The target was disease resistance RPP13-like protein 1 from Morella rubra, possibly a single domain of it.

Target sequence: MGWGLENLPSLSELEFGGKSEDVKSFPEAMFLPNSLTRLTISDFPSMESLDNKGLRHLTSLRYLDIFRCPMFKFLPEEGLPASLRYLEINGCPLLEKQLKRRKGKEWCKIAHIPSIRIGGELIWTI

Starting antibody Fv, with heavy chain (HC) and light chain (LC) each numbered sequentially: VH: QVQLQESGAEVMKPGASVKISCKATGYTFTNEWMEWVKQRPGHGLEWIGEINIEDGDTYYNEKFKGKATFTADTSSNTAYMQLSSLTSEDSAVYYCARPAGPDDYWGQGTTLTVSS VL: DIELTQSPATLSVTPGDSVSLSCRASQSVSKSLHWYQQKSHESPRLLIKYTNQRASGIPSRFSGSGSGTDFTLSINSVETEDFGMYFCQQEYDYPDTFGGGTKLEIK

A model of the two together, with the target as the first chain:
């Protein structure tokens, strides 16, 4: 996670691994490029939430994958980008329990997404 | 072929208890929540509550706390609802349902009649 | 508890008519409002989930709209198989609640 990523206009796919960092919220103090179509977030042992401001500008984002973030439990209050077509969450037991109900306030944040895979299983399609 | 098969109609006396079963087939039972719904003439549909089959966590509508108790048997893929201290107001059709997802599924309904 | 008020209680129509059924919530349920059809002696059948998403196998003459507190189920060109009860349901906040229903009957 570094300064200047928003200055790489051809960048379409990014993967972040956070094993050595005690990050509570992603992407803290970082702006991702608007051209991004796929974002993969993995191996953040202490991450509890996604930053509301860090993702809302990603109007081209189609794919969001979140893997092996055991403390992850809150989606952004404003929801995920409307452009998302596919969401995969695996290895995130706290959030997976809430979302497998497919109802309630957390679920409303993602119910617009055409394809949702949680814990390795397709649980929602539109 | 998801199917929720409920136990048959029951006729009970006031003060008794009854246990309604809901056998699930066609999907992985422990991956889903199970909901219970009451329907009687003049009162429409009432959500009783739900159970997470994987861990046994339950949520009850306050109106039904102390009245309804949910359990499940993962070895037989069967969810249960027990109704205690029956009164005539418990006479209704009771449904089990799997929460909405790509598809929804409802049991066929269990008619409970409570009369003296 | 979030109260859902459906109107009208009864709608008498001729096949081929187009109708709108109303569901109003006592407080916002965002888009978490579902519509069910129930015919006599049958279980409820999901028609529309999350305001406007048709469930699998539901004919395109059924559509939903609204948000927050005011929601509508529309049926374009009612067919004889459409007569029965229609219920709205919210799943935004505990406890889940249902509206009182609208009976769609033949004139």
């Amino acid at each position: 996670m570094g300064w200047g990523l928003e200055n790489l206009p051809s960048l379409s796919e990014l993967e972040f691994g956070g094993k050595s960092e005690d990050v509570k919220s992603f992407p803290e103090a970082m702006f991702l490029p608007n051209s991004l179509t796929r974002l993969t977030i993995s191996d953040f042992p202490s991450m509890e939430s996604l930053d509301n401001k860090g993702l809302r500008h990603l109007t081209s984002l189609r794919y969001l994958d979140i893997f092996r973030c055991p403390m992850f439990k809150f989606l952004p209050e404003e929801g995920l980008p409307a452009s998302l077509r596919y969401l995969e969450i695996n290895g995130c037991p706290l959030l997976e329990k809430q979302l497998k109900r497919r109802k309630g306030k957390e679920w409303c944040k993602i119910a617009h997404i055409p394809s949702i895979r949680i814990g390795g299983e397709l649980i929602w399609t539109i | 072929q998801v199917q929720l098969q409920e136990s048959g109609a029951e006729v009970m006396k006031p003060g008794a208890s009854v246990k309604i079963s809901c056998k699930a087939t066609g999907y992985t039972f422990t991956n889903e929540w199970m909901e219970w719904v009451k329907q009687r003439p003049g009162h429409g549909l009432e959500w009783i509550g739900e159970i997470n089959i994987e861990d046994g966590d339950t949520y009850y509508n306050e109106k039904f706390k102390g009245k309804a108790t949910f359990t499940a048997d993962t070895s037989s893929n069967t969810a249960y609802m027990q109704l205690s201290s029956l009164t005539s107001e418990d006479s209704a059709v009771y449904y089990c349902a799997r929460p909405a997802g790509p598809d929804d599924y409802w049991g066929q309904g269990t008619t409970l009649t409570v009369s003296s | 508890d979030i109260e859902l008020t459906q109107s009208p209680a009864t709608l008498s129509v001729t096949p081929g008519d187009s109708v709108s059924l109303s569901c109003r919530a006592s407080q916002s349920v965002s888009k978490s409002l579902h519509w069910y059809q129930q015919k006599s002696h049958e279980s409820p059948r999901l028609l529309i989930k999350y305001t406007n998403q048709r469930a699998s196998g539901i004919p395109s003459r059924f559509s939903g709209s609204g948000s927050g507190t005011d929601f509508t189920l529309s049926i374009n060109s009612v067919e004889t198989e459409d007569f029965g009860m229609y219920f709205c349901q919210q799943e935004y906040d505990y406890p889940d609640t249902f509206g009182g229903g609208t009976k769609l009957e033949i004139k």

Every structure and effect on binding here was a computed prediction, and none was measured.

The first candidate changed LC lysine 49 to arginine and LC tyrosine 94 to phenylalanine. Predicted binding was essentially unchanged. Arginine lay against target Trp124 as lysine had, while phenylalanine, lacking a hydroxyl, lost the hydrogen bond and packing with target Arg101. The starting design remained the incumbent.

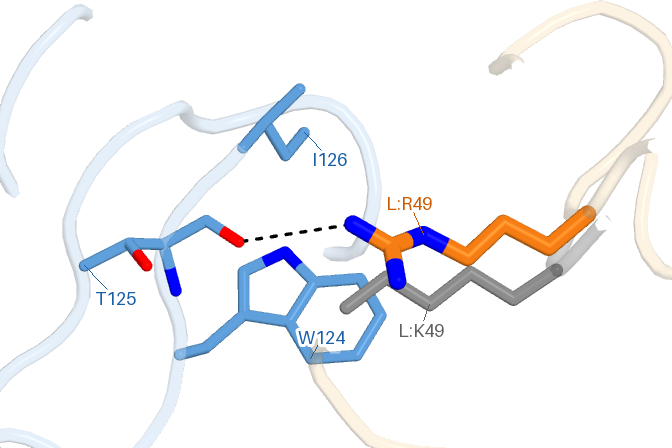
LC lysine 49 to arginine near target Trp124, Thr125 and Ile126, with the old side chain gray, the new one orange and target residues blue. In every panel, a dashed line is a polar contact in that particular model; the text goes by what most predictions agree on, which may be fewer bonds.

Pairing HC aspartate 55 to glycine with LC tyrosine 94 to phenylalanine also left predicted binding about level. The salt bridges from HC Asp55 and HC Asp57 to target Lys97 both disappeared, suggesting that they, like the tyrosine's hydrogen bond, were dispensable.

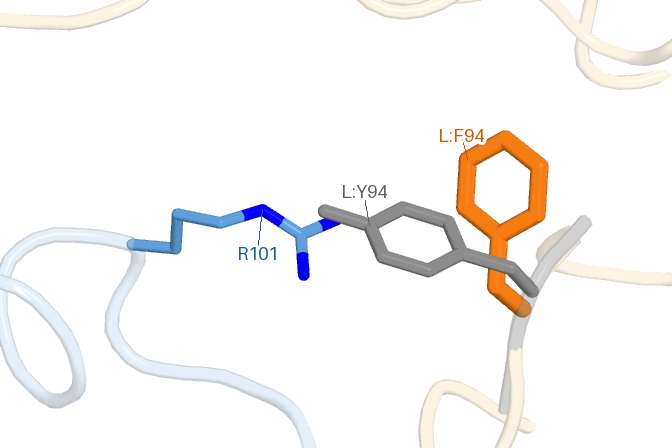
LC tyrosine 94 to phenylalanine, with target Arg101.

HC glutamate 50 to leucine, with HC aspartate 55 to alanine, was strongly disfavored by the calculation. No reliable bound structure emerged. HC Glu50 had formed salt bridges to target Arg101 and Lys103, which leucine could not supply. Since removing HC Asp55 had just been tolerated, the glutamate was the likelier loss.

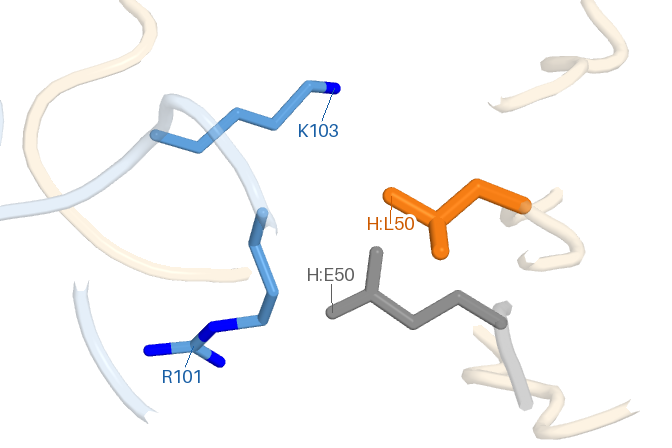
HC glutamate 50 to leucine, with target Arg101 and Lys103.

HC phenylalanine 29 to serine and HC threonine 30 to lysine were together expected to enhance affinity. Neither old residue had held a steady contact, and of the new ones only the lysine grazed the target, at Glu121. The effect may have been indirect: HC Asn31 and HC Trp33 engaged target Lys100, and HC Tyr59 packed against target Arg101, although bonds to target Arg102 were lost. This candidate became the incumbent.

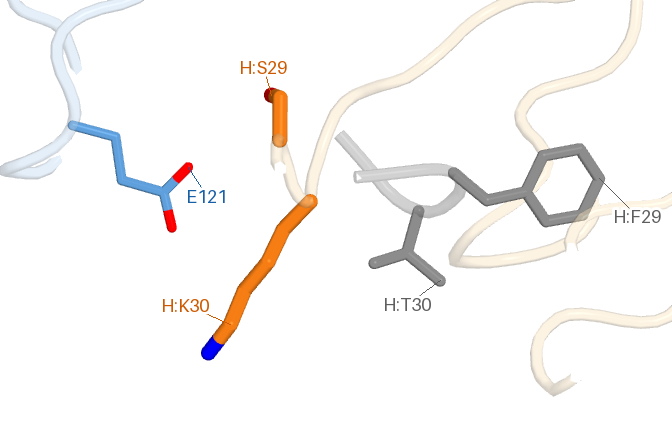
HC threonine 30 to lysine and HC phenylalanine 29 to serine near target Glu121, with the old binder laid onto the new pose.

Next came HC aspartate 57 to threonine and LC serine 30 to threonine, which reduced predicted binding. The HC position lost its marginal contact with target Lys100, while the LC position still just brushed target Cys108. Removing a negative charge near a lysine may have mattered, but the contacts explained little.

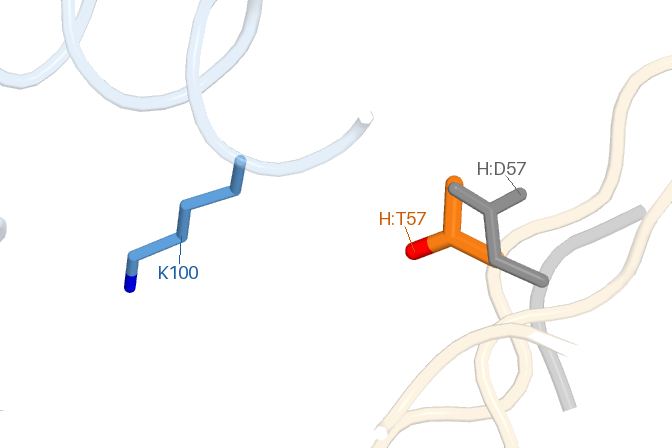
HC aspartate 57 to threonine, with target Lys100.

With LC serine 32 to arginine and LC aspartate 93 to threonine, predicted binding fell sharply. Arginine packed against target Cys108, but threonine gave up the salt bridge to target Lys105. HC Glu50 and LC Glu91 also lost their bridges to target Lys103, and the latter its backbone bond to target Gly104. A bulky cation may have disturbed this lysine-rich site.

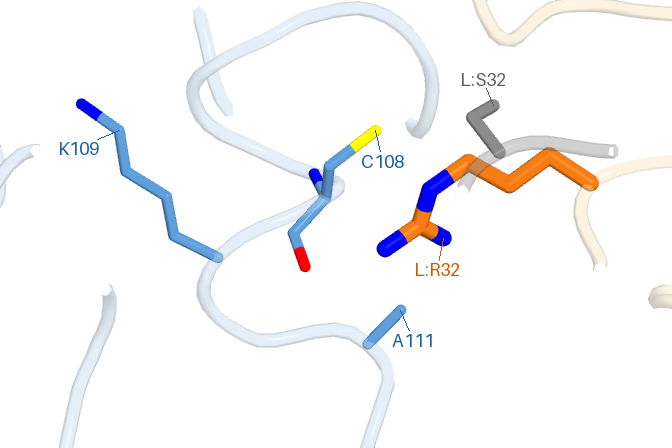
LC serine 32 to arginine, with target Cys108, Lys109 and Ala111.

The calculation disfavored LC tyrosine 50 to leucine combined with LC aspartate 93 to glutamate. The tyrosine had hydrogen-bonded to target Trp107 and covered that residue, Cys108 and Ala111, whereas leucine scarcely reached Ala111. Glutamate kept the charge but lost target Lys105, so either substitution could have contributed.

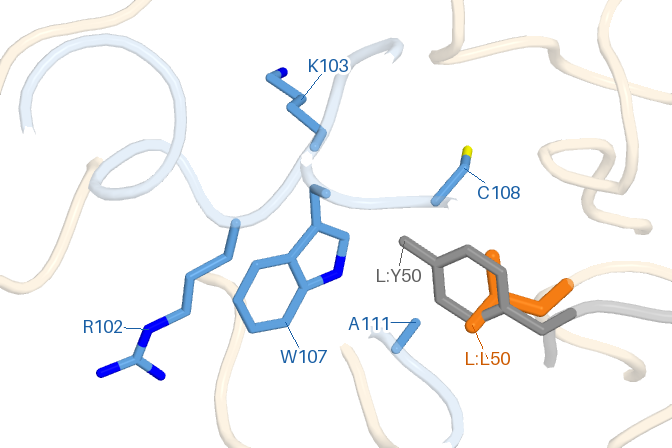
LC tyrosine 50 to leucine, with target Arg102, Lys103, Trp107, Cys108 and Ala111.

HC lysine 30 to arginine plus LC tyrosine 92 to glutamine was expected to reduce affinity. The arginine gained a hydrogen bond to target Glu121 through its backbone. Glutamine still touched target Lys105 but lost the backbone bond to it and the packing on target Cys108, suggesting that the ring had helped seat this loop.

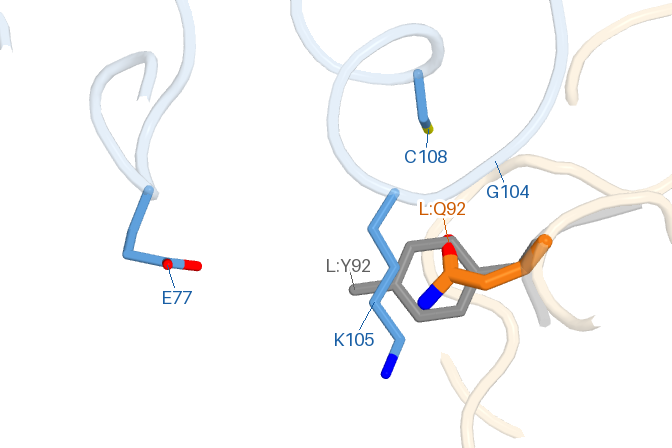
LC tyrosine 92 to glutamine, with target Glu77, Gly104, Lys105 and Cys108.

Changing HC glutamate 50 to tyrosine and HC aspartate 55 to tryptophan greatly reduced predicted binding. The complex could not be modelled with confidence. Large neutral rings had replaced the acids pairing with target Arg101, Lys103 and, in this incumbent, Lys100, presumably leaving those charges poorly compensated.

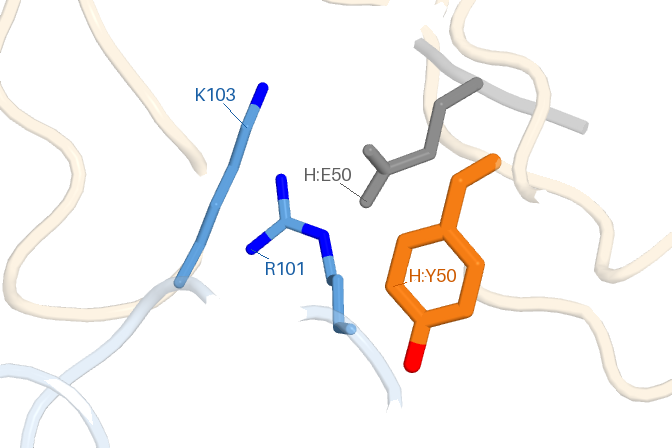
HC glutamate 50 to tyrosine, with target Arg101 and Lys103.

A candidate carrying HC aspartate 57 to glutamate and LC tyrosine 50 to valine was disfavored. The longer acid formed a salt bridge with target Lys97. Valine, however, touched target Trp124 in place of Trp107, Cys108 and Ala111, and LC Asp93 lost its bridge to target Lys105. Like leucine, valine seemed a poor replacement for the broad ring.

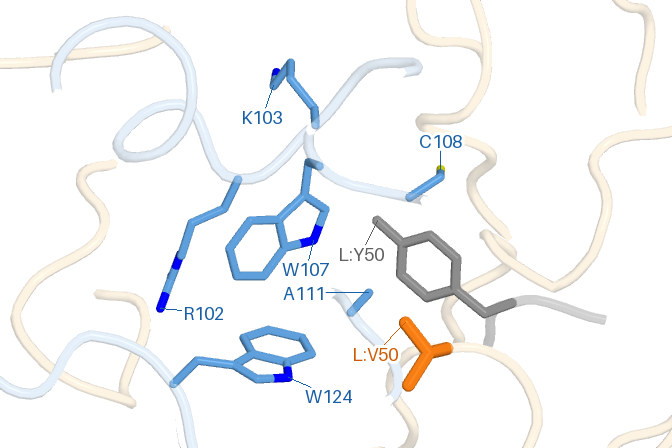
LC tyrosine 50 to valine, with target Arg102, Lys103, Trp107, Cys108, Ala111 and Trp124.

Predicted binding declined with HC asparagine 31 to histidine and HC glutamate 35 to aspartate. The shorter acid still paired with target Lys103, but histidine lost the hydrogen bond to the backbone of target Lys100. HC Glu32 regained target Arg102 while coming close to the like-charged target Glu121, a possible further cost.

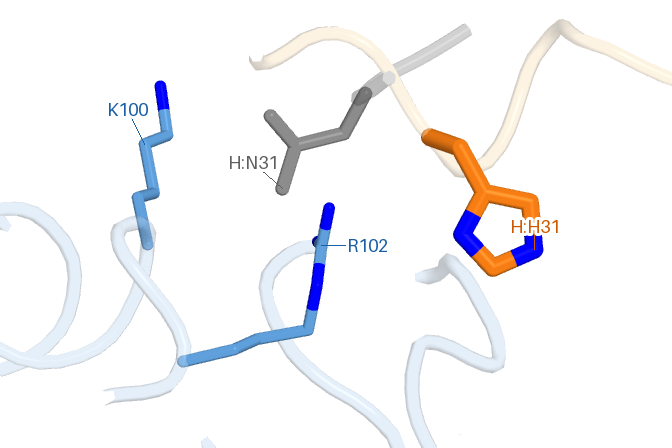
HC asparagine 31 to histidine, with target Lys100 and Arg102.

HC aspartate 57 to glutamate, this time with HC proline 99 to leucine, improved predicted binding. Glutamate's extra reach turned a glancing contact with target Lys100 into a salt bridge. Leucine made no steady contact but may have reshaped its loop, since HC Ala100 now bonded to target Arg102 and HC Pro102 packed against target Ile126. Despite losing the LC Tyr50 hydrogen bond and the LC Asp93 salt bridge, the pair was carried forward as the incumbent.

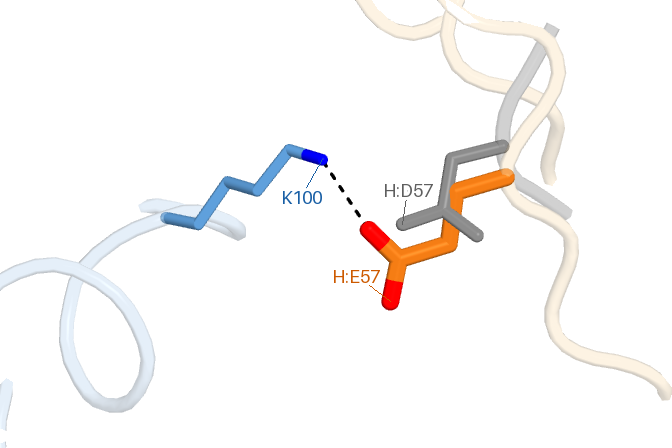
HC aspartate 57 to glutamate, with target Lys100.

HC glutamate 54 to aspartate and HC alanine 100 to aspartate made no appreciable difference to predicted binding. The first position stayed out of contact. The second added a salt bridge to target Arg102, perhaps offset by HC Arg98 now lying close to that same positive charge.

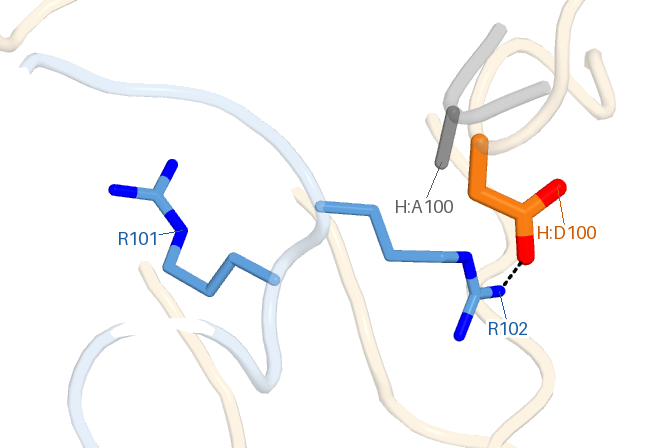
HC alanine 100 to aspartate, with target Arg101 and Arg102.

The calculation was similarly indifferent to HC lysine 30 to threonine with HC isoleucine 53 to threonine. Restored HC Thr30 bonded through its backbone to target Arg102 and Glu121 and packed on target Ile123, while HC Ala100 lost its bond to Arg102. HC position 53 remained out of contact. The lysine therefore appeared nonessential.

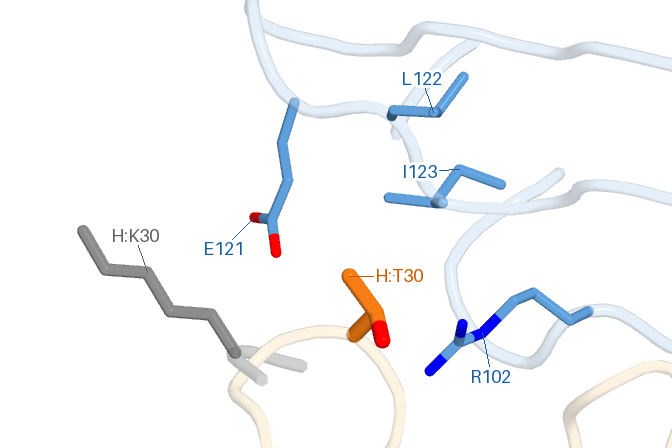
HC lysine 30 to threonine near target Arg102, Glu121, Leu122 and Ile123, with the old binder laid onto the new pose.

After LC aspartate 93 to threonine and LC tyrosine 94 to leucine, predicted binding held steady. Leucine packed against target Arg101, while LC Tyr92 lost its backbone bond to target Lys105. Threonine only skimmed that lysine, as the aspartate had in this incumbent, so there was no salt bridge left to lose.

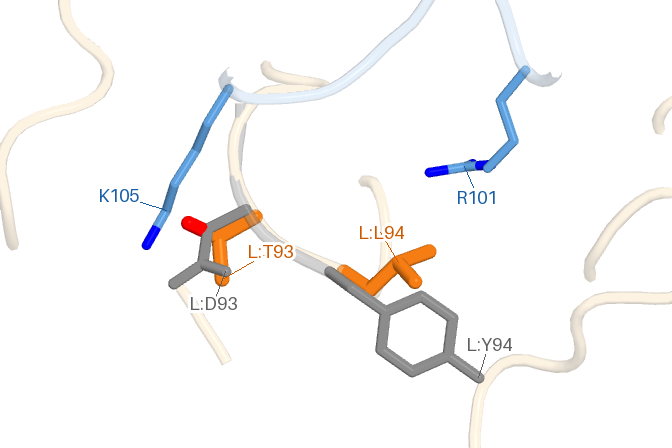
LC tyrosine 94 to leucine and LC aspartate 93 to threonine, with target Arg101 and Lys105.

HC lysine 30 to tyrosine together with HC glutamate 50 to tryptophan was expected to reduce affinity substantially. Tyrosine packed against target Arg102, Ile123 and Trp124, and tryptophan against Arg101, but the salt bridges to target Arg101 and Lys103 were gone. As with leucine and tyrosine at HC position 50, a neutral side chain apparently could not replace the acid.

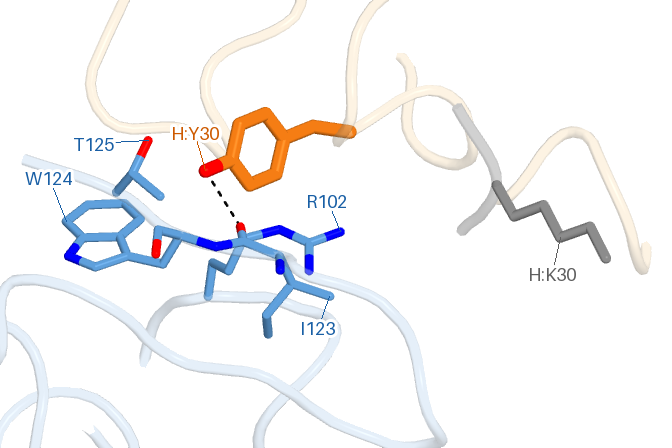
HC lysine 30 to tyrosine near target Arg102, Ile123, Trp124 and Thr125, with the old binder laid onto the new pose.

LC tyrosine 50 to arginine and LC tyrosine 92 to lysine were heavily disfavored as a pair. Arginine retained only a faint contact with target Ala111, lysine kept target Cys108 but lost Lys105, and HC Pro102 left target Trp124 and Ile126. Exchanging two rings for cations probably cost packing and added repulsion on an already positive surface.

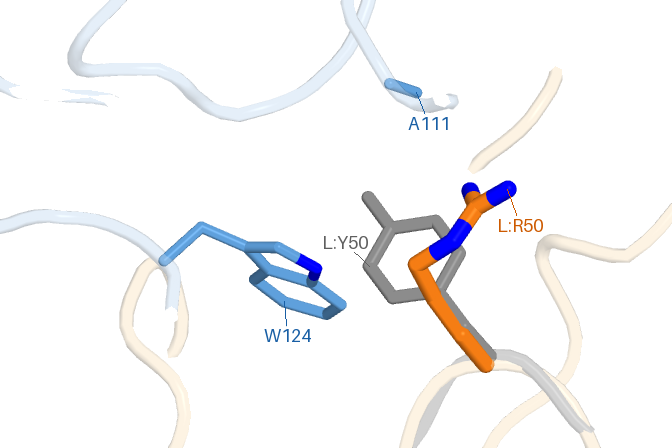
LC tyrosine 50 to arginine near target Ala111 and Trp124, with the old binder laid onto the new pose.

The best design overall carried four HC substitutions: phenylalanine 29 to serine, threonine 30 to lysine, aspartate 57 to glutamate and proline 99 to leucine. Its predicted binding was greatly improved over the start, with a confidently modelled interface.

Final sequence: VH: QVQLQESGAEVMKPGASVKISCKATGYTSKNEWMEWVKQRPGHGLEWIGEINIEDGETYYNEKFKGKATFTADTSSNTAYMQLSSLTSEDSAVYYCARLAGPDDYWGQGTTLTVSS VL: DIELTQSPATLSVTPGDSVSLSCRASQSVSKSLHWYQQKSHESPRLLIKYTNQRASGIPSRFSGSGSGTDFTLSINSVETEDFGMYFCQQEYDYPDTFGGGTKLEIK

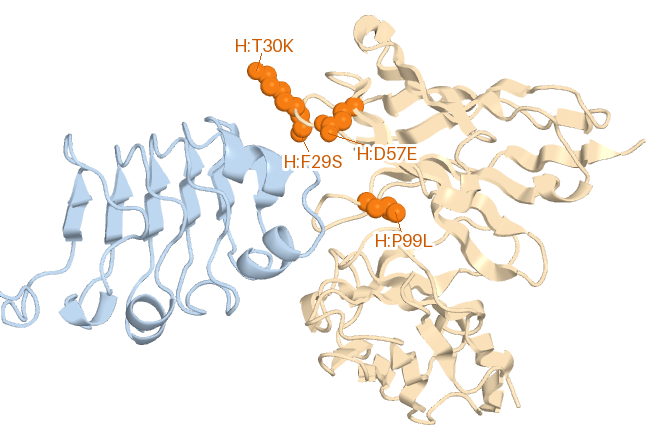
The final complex, with the target pale blue, the binder pale orange and side chains that differ from the start as orange spheres.

The predictions favored acids around the target's basic stretch from Lys100 to Lys103. HC Glu50 bridged Arg101 and Lys103, HC Glu35 and LC Asp96 also paired with Lys103, and HC Asp55 and HC Glu57 met Lys100. HC Asn31 and HC Trp33 supplied hydrogen bonds to the Lys100 backbone.

The neighboring surface appeared to suit rings: LC Tyr50 across target Trp107, Cys108, Ala111 and Trp124, LC Tyr92 on target Lys105 and Cys108, and HC Pro102 on target Trp124 and Ile126. LC positions 49 and 94 were more permissive.

Although all substitutions were tested in pairs, the calculations argued for avoiding neutral residues at HC position 50, loss of the tyrosines at LC positions 50 and 92, and new positive charges near target Cys108.